# Designing a minibinder for the BTB domain of human Kelch-like protein 10

Target sequence: CDVVIKVNGFEFSAHKNILCSCSSYFRALFTSGWNNTEKKVYNIPGISPDMMKLIIEYAYTRTVPITP

Starting binder sequence: NHLLLMLGGLSKKQKKQVIILELYLLAIILETIKRAKKALKKAKKKKDKKKIKIIKKIIKRFKKVAREDIRDLKKYFKDDKIMKILKEIERQL

A model of the two together, with the target as the first chain:
């Protein structure tokens, strides 16, 4: 894994290329930095850890997560 | 967004779940822009010209991504309730 997504103290290790392939948000996030240092940790506001887990799972499986 | 192009292979239930996830991603973009606008105000008060330019580029990039996502979602999801939500998000950009 090459990135850590932090949400309200919860951490999710992931691969940037997988997140970018499925989400323009992550593409914009990972390419919008001014800093030339390779950033590995991103704090994402405004979303619950449970929802972020579903988004990441969606990116990896290319399928819709199971919901009631 | 190539996942939206693959929606043709998904069931009705799966398509509804995709729209819910895409709406949450748009909500994160709105929050990101909101926080960037606050940072822009601080940079303007400090007269930090370099930071002002960078933050403006960040805001522009996220707005562009959000508008493109909204356009794609409107194309694939013609439900009146979803269209109202998308128009409201677009207005808040």
């Amino acid at each position: 894994c090459d990135v850590v997504i932090k949400v309200n103290g919860f951490e999710f290790s992931a691969h940037k290329n997988i997140l970018c392939s499925c989400s323009s948000y992550f593409r914009a996030l990972f390419t919008s930095g001014w800093n030339n240092t390779e950033k590995k940790v991103y704090n994402i506001p405004g979303i619950s850890p449970d929802m972020m887990k579903l988004i990441i799972e969606y990116a990896y499986t290319r399928t819709v997560p199971i919901t009631p | 967004n190539h996942l939206l192009l693959m929606l043709g292979g998904l069931s009705k239930k799966q398509k509804k779940q995709v729209i819910i996830l895409e709406l949450y991603l748009l909500a994160i973009i709105l929050e990101t822009i909101k926080r960037a606008k606050k940072a822009l105000k601080k940079a303007k008060k400090k007269k930090d010209k370099k930071k002002i330019k960078i933050i403006k580029k960040i805001i522009k990039r996220f707005k562009k991504v959000a508008r493109e996502d909204i356009r794609d979602l409107k194309k694939y999801f013609k439900d009146d309730k979803i269209m109202k939500i998308l128009k409201e998000i677009e207005r808040q950009l």

Nothing was measured in the laboratory: all structures and effects on binding were predicted by a model.

## Design 1: L21H and D69H

The L21H/D69H variant was predicted to bind less tightly than the starting design, which remained the current lead. Binder Leu21 had packed against target Tyr58, and binder Asp69 had hydrogen-bonded to target Ser24. The variant could not be placed reliably, and either histidine might have been responsible.

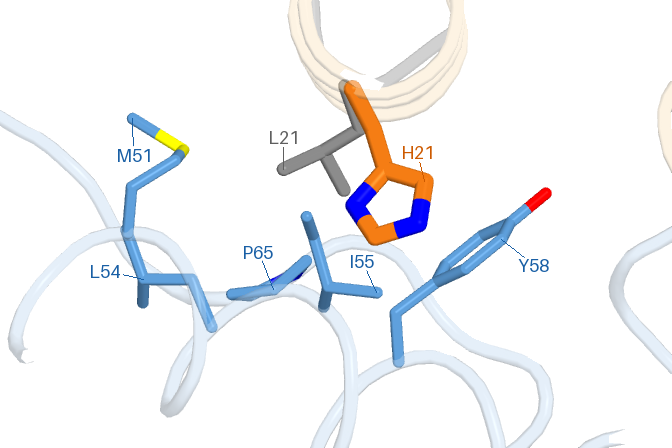
L21H laid onto the earlier design's pose near target Leu54, Ile55 and Tyr58, with the old side chain gray, the new one orange and target residues blue. Here and below, any dashes link polar atoms that lie close in one sampled model; the text goes by what most predictions agree on, which may be fewer bonds.

## Design 2: V18I and R35E

With V18I and R35E, the binder was expected to hold the target less firmly than the current lead. Binder Val18 had rested on target Tyr58, and binder Arg35 on target Pro45. No dependable pose emerged, and the added bulk could not be separated from the charge reversal.

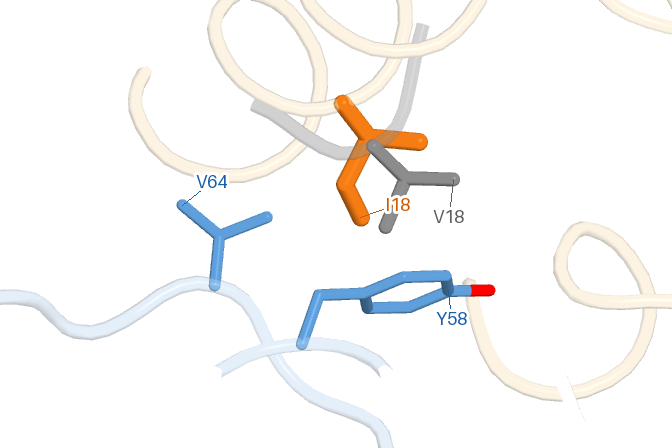
V18I beside target Tyr58 and Val64.

## Design 3: E22L

Installing E22L gave an inferior predicted binder. Binder Glu22 had only grazed target Tyr58, yet leucine left the binding arrangement uncertain. So faint a contact did not explain the loss.

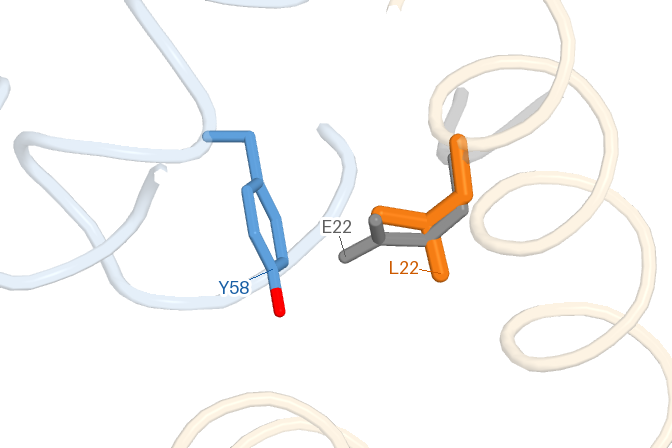
E22L near target Tyr58.

## Design 4: F62K

The F62K variant was modelled as binding less tightly than the current lead. Phe62, in the binder's second helix, had packed against target Tyr25, Ala28 and Leu29. Lysine, which yielded no trustworthy pose, probably suited this nonpolar patch poorly because burying its charge is costly.

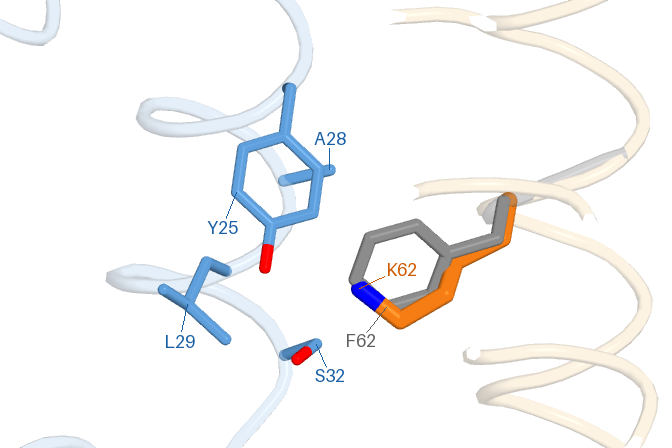
F62K laid onto the earlier design's pose near target Tyr25, Ala28 and Leu29.

## Design 5: R35S

With R35S, the binder's predicted hold weakened. Arg35, in the binder's first helix, had lain against target Pro45, and the variant's placement was uncertain. Serine was probably too short to cover the proline ring as arginine could.

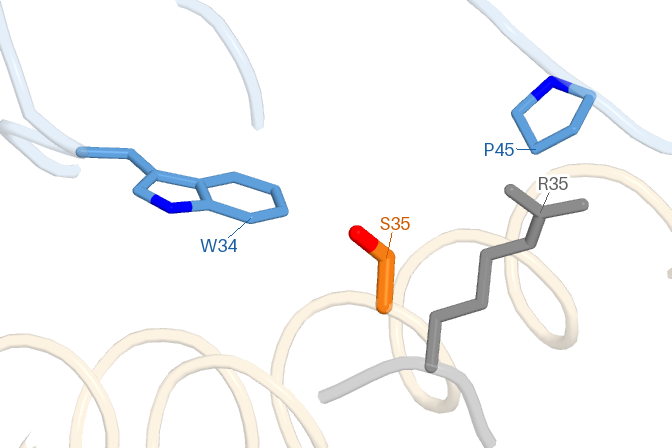
R35S near target Trp34 and Pro45.

## Design 6: L21N

Installing L21N produced a poorer binder in the predictions. Leu21, in the binder's first helix, had packed on target Tyr58, whereas asparagine gave no convincing pose. The two are similar in size, suggesting that leucine's nonpolar character mattered.

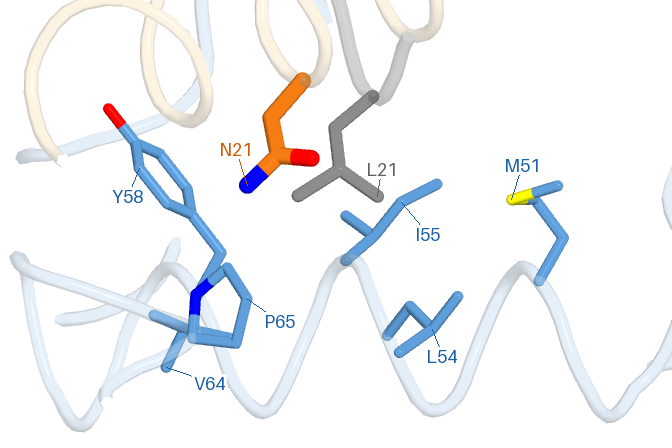
L21N near target Leu54, Ile55 and Tyr58.

## Design 7: L21R

The L21R variant was expected to bind less tightly, so the starting design was still the current lead. Again the pose became unreliable. Arginine can stack on aromatic rings, but apparently could not replace leucine against target Tyr58.

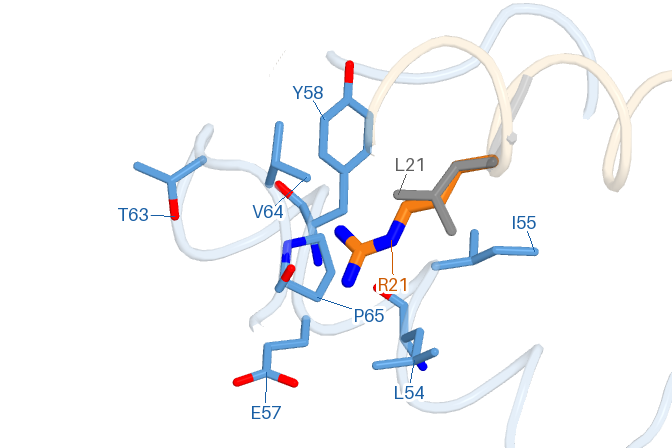
L21R laid onto the earlier design's pose near target Leu54, Glu57 and Tyr58.

## Design 8: I29S and I55Y

With I29S and I55Y, the binder was predicted to hold the target more firmly, and it became the current lead. Binder Ile29 had packed on target Tyr25, which serine only brushed. Binder position 55 made no lasting target contact before or after.

Elsewhere, binder Val65 gained packing on target Tyr25, and binder Arg61 gained a hydrogen bond to the backbone of target Thr31. The second helix may have settled more favorably, though neither mutation could be credited alone.

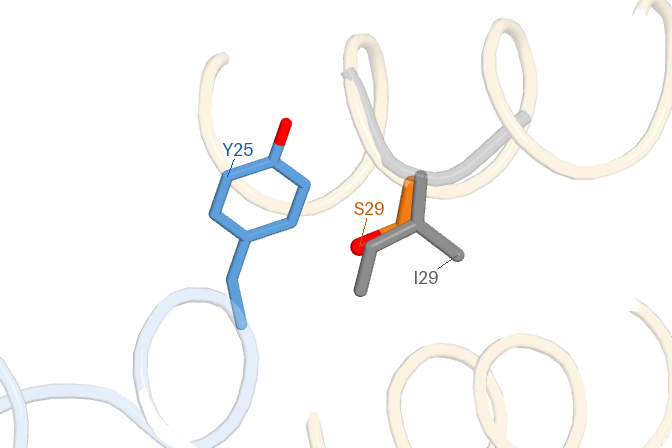
I29S beside target Tyr25.

## Design 9: L7V

Installing L7V gave a far superior predicted binder, which took over as the current lead. Neither leucine nor valine at this binder loop position touched the target consistently, so contacts did not explain the gain. The shorter, branched valine may have altered the loop's preferred shape.

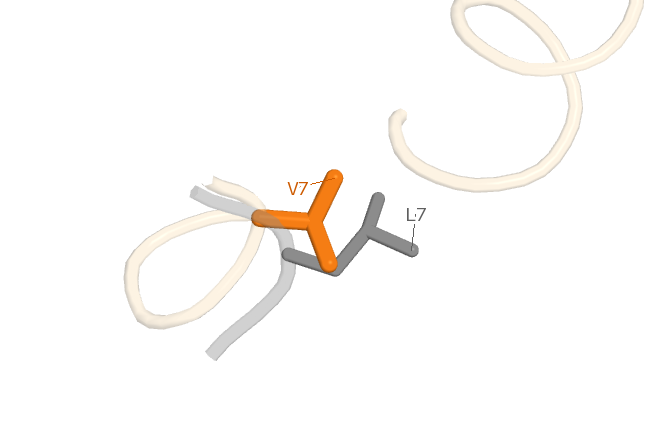
L7V, with no target residue close enough to be drawn.

## Design 10: L21D and I28K

The L21D/I28K variant was predicted to bind far less tightly than the current lead. Binder Leu21 had packed on target Leu54, Ile55 and Tyr58, and binder Ile28 on target Tyr25, Ile44 and Ile47. No reliable pose remained. Charges probably suited these greasy surfaces poorly, although each mutation's share was unknown.

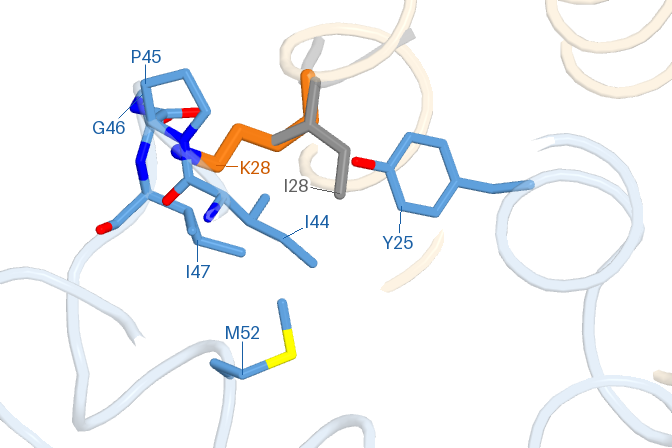
I28K laid onto the earlier design's pose near target Tyr25, Ile44 and Ile47.

## Design 11: Y24R and R35Y

With Y24R and R35Y, the modelled hold was much weaker. Binder Tyr24 had rested on target Ile47 and Met51, and binder Arg35 on target Pro45. The variant had no dependable placement. A charge beside nonpolar residues, the loss of arginine over the proline, or both could have been the cause.

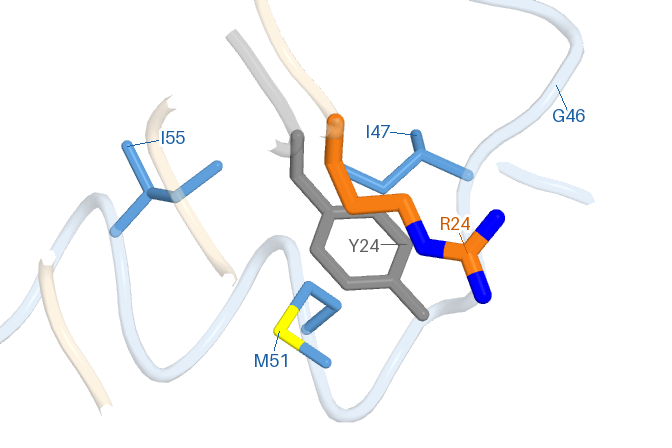
Y24R near target Ile47, Met51 and Ile55.

## Design 12: I28L

Installing I28L made for an inferior predicted binder. In the binder's first helix, Leu28 kept isoleucine's packing on target Tyr25 and Ile47 but lost target Ile44. Binder Tyr24 also lost its contact with target Ile47. Since these isomers differ only in branching, the site seemed to select for shape as well as hydrophobicity.

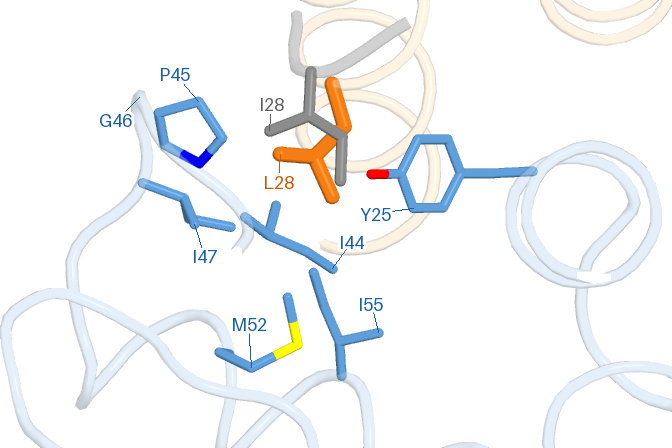
I28L near target Tyr25, Ile44 and Ile47.

## Design 13: L5V

The L5V variant was expected to bind about as tightly as the current lead and was not carried forward. Leu5, in the binder's loop, had skimmed target Tyr58, while valine made no persistent contact. That marginal touch apparently contributed little.

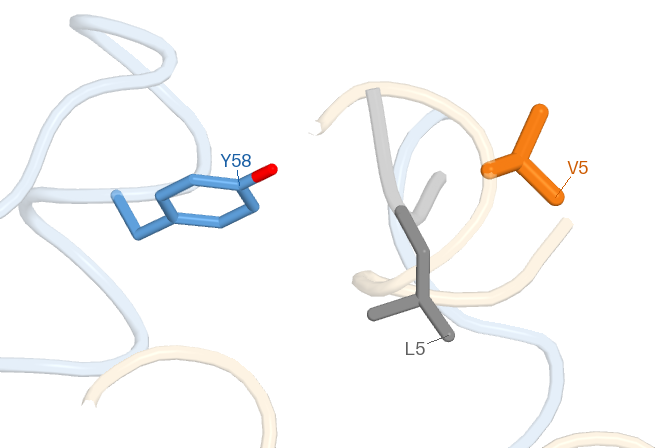
L5V near target Tyr58.

## Design 14: Y24Q

With Y24Q, the binder was predicted to hold the target more firmly, and it became the current lead. In the binder's first helix, Gln24 kept tyrosine's packing on target Met51 but not on target Ile47. Meanwhile, binder Ile54 gained packing on target Trp34. The slimmer, uncharged side chain may have let the helices seat better.

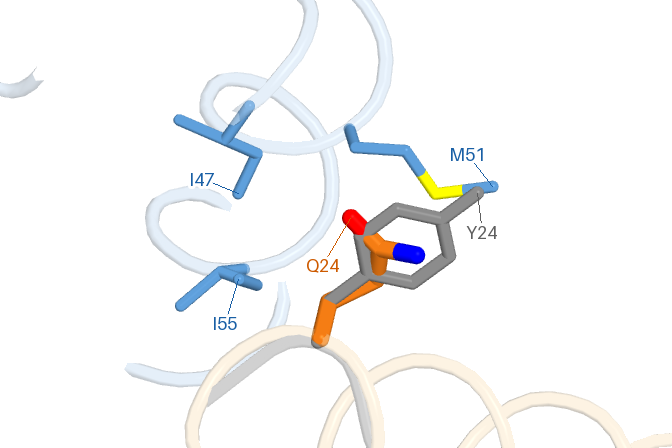
Y24Q near target Ile47, Met51 and Ile55.

## Design 15: L21K and A36D

Installing L21K and A36D gave a far poorer predicted binder, with no credible pose. Binder Leu21 had packed on target Leu54 and Ile55, while binder Ala36 had made no stable target contact. The result fitted earlier losses on replacing Leu21, but aspartate might also have destabilized the binder's first helix.

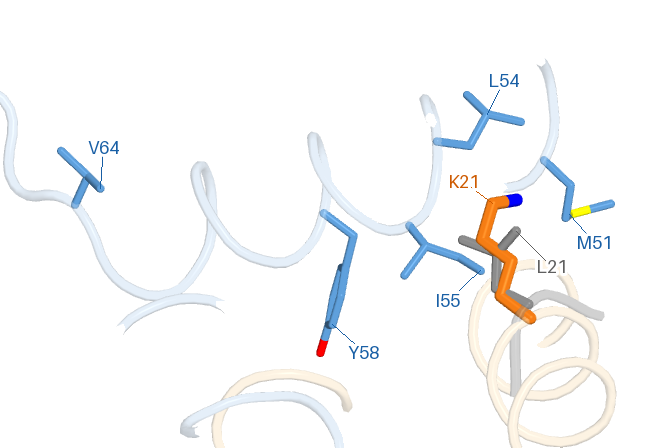
L21K near target Leu54, Ile55 and Tyr58.

## Design 16: H2N and Q17F

The H2N/Q17F variant was predicted to bind more tightly and became the current lead. Binder Gln17 had packed on target Val64 and hydrogen-bonded to target Thr67. Phenylalanine gave up that bond but packed on target Leu54, Val64, Pro65 and Ile66. In the binder's loop, His2 had grazed target Cys22, Ser23 and Ser24, and Asn2 grazed only Cys22 and Ser23.

Nearby contacts shifted too. Binder Asn1 gained a hydrogen bond to target Ser24, and binder Ser11 packed on target Pro68, while binder Leu10 left target Thr63. Binder Gln14 traded hydrogen bonds to target Thr63 and the Val64 backbone for one to the Ile66 backbone. Aromatic coverage of a nonpolar patch was a plausible source of the gain, but neither mutation was tested alone.

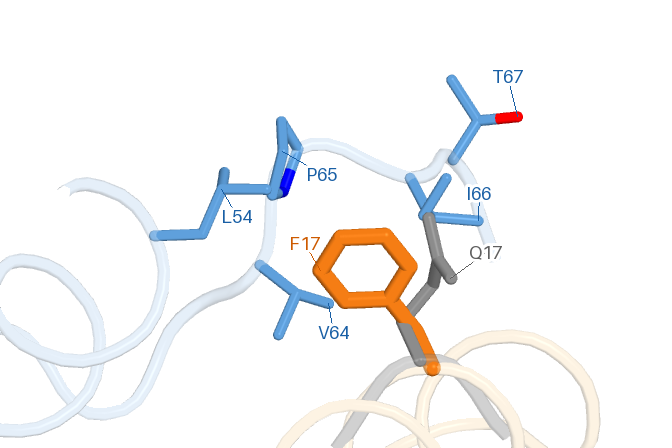
Q17F near target Leu54, Val64, Pro65 and Ile66.

## Design 17: K50W

With K50W, the binder's predicted hold was about as firm as the current lead's, and the mutation was not kept. Lysine and tryptophan at this second-helix position both packed on target Trp34, while binder Ile54 lost its contact with target Gly33. Any benefit from the larger ring may have been offset by that loss.

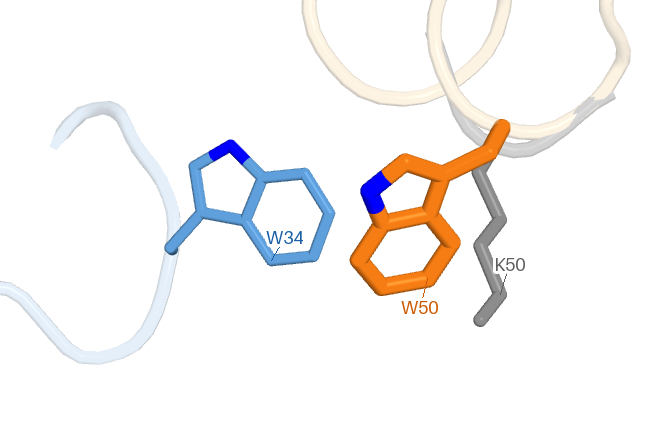
K50W beside target Trp34.

## What the predictions favored

Design 16 was the best overall, carrying H2N, L7V, Q17F, Y24Q, I29S and I55Y. It had a confidently modelled interface and was predicted to bind far better than the starting design.

Final binder sequence: NNLLLMVGGLSKKQKKFVIILELQLLAISLETIKRAKKALKKAKKKKDKKKIKIYKKIIKRFKKVAREDIRDLKKYFKDDKIMKILKEIERQL

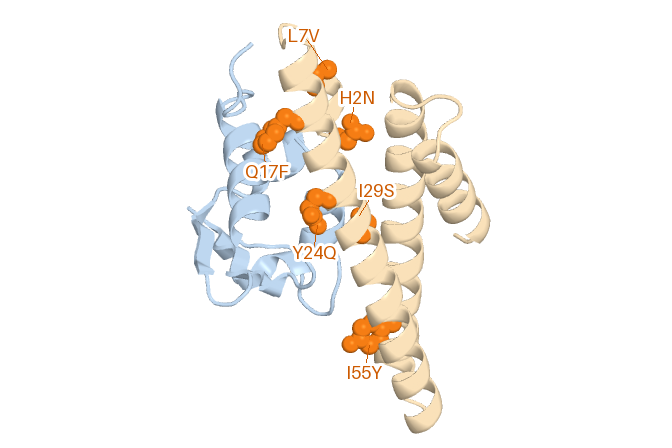
The whole final complex, with the target pale blue, the binder pale orange and the side chains that differ from the start shown as orange spheres.

The predictions favored well-fitted nonpolar side chains along the binder's first helix: Leu21 against target Leu54 and Ile55, and Ile28 against target Tyr25, Ile44 and Ile47. Binder Phe17 covered target Leu54 and Val64 to Ile66, though it was introduced alongside H2N. On the second helix, the predictions favored aromatic Phe62 over lysine against target Tyr25, Ala28 and Leu29.

Polar side chains also had their places. Binder Arg35 was preferred to serine over target Pro45. Binder Gln24 was preferred to tyrosine, and in the final model it packed on target Ile47, Met51 and Ile55 and hydrogen-bonded to the Gly46 backbone. Binder Asn1, Gln14 and Arg61 supplied hydrogen bonds to target Ser24, the Ile66 backbone and Thr31, respectively. Valine was strongly favored at binder position 7 despite making no regular contact.

The predictions argued against polar or charged residues at binder position 21, lysine at 62, serine at 35, and leucine at 22 or 28. Extra aromatic bulk at binder position 50, facing target Trp34, offered no predicted advantage.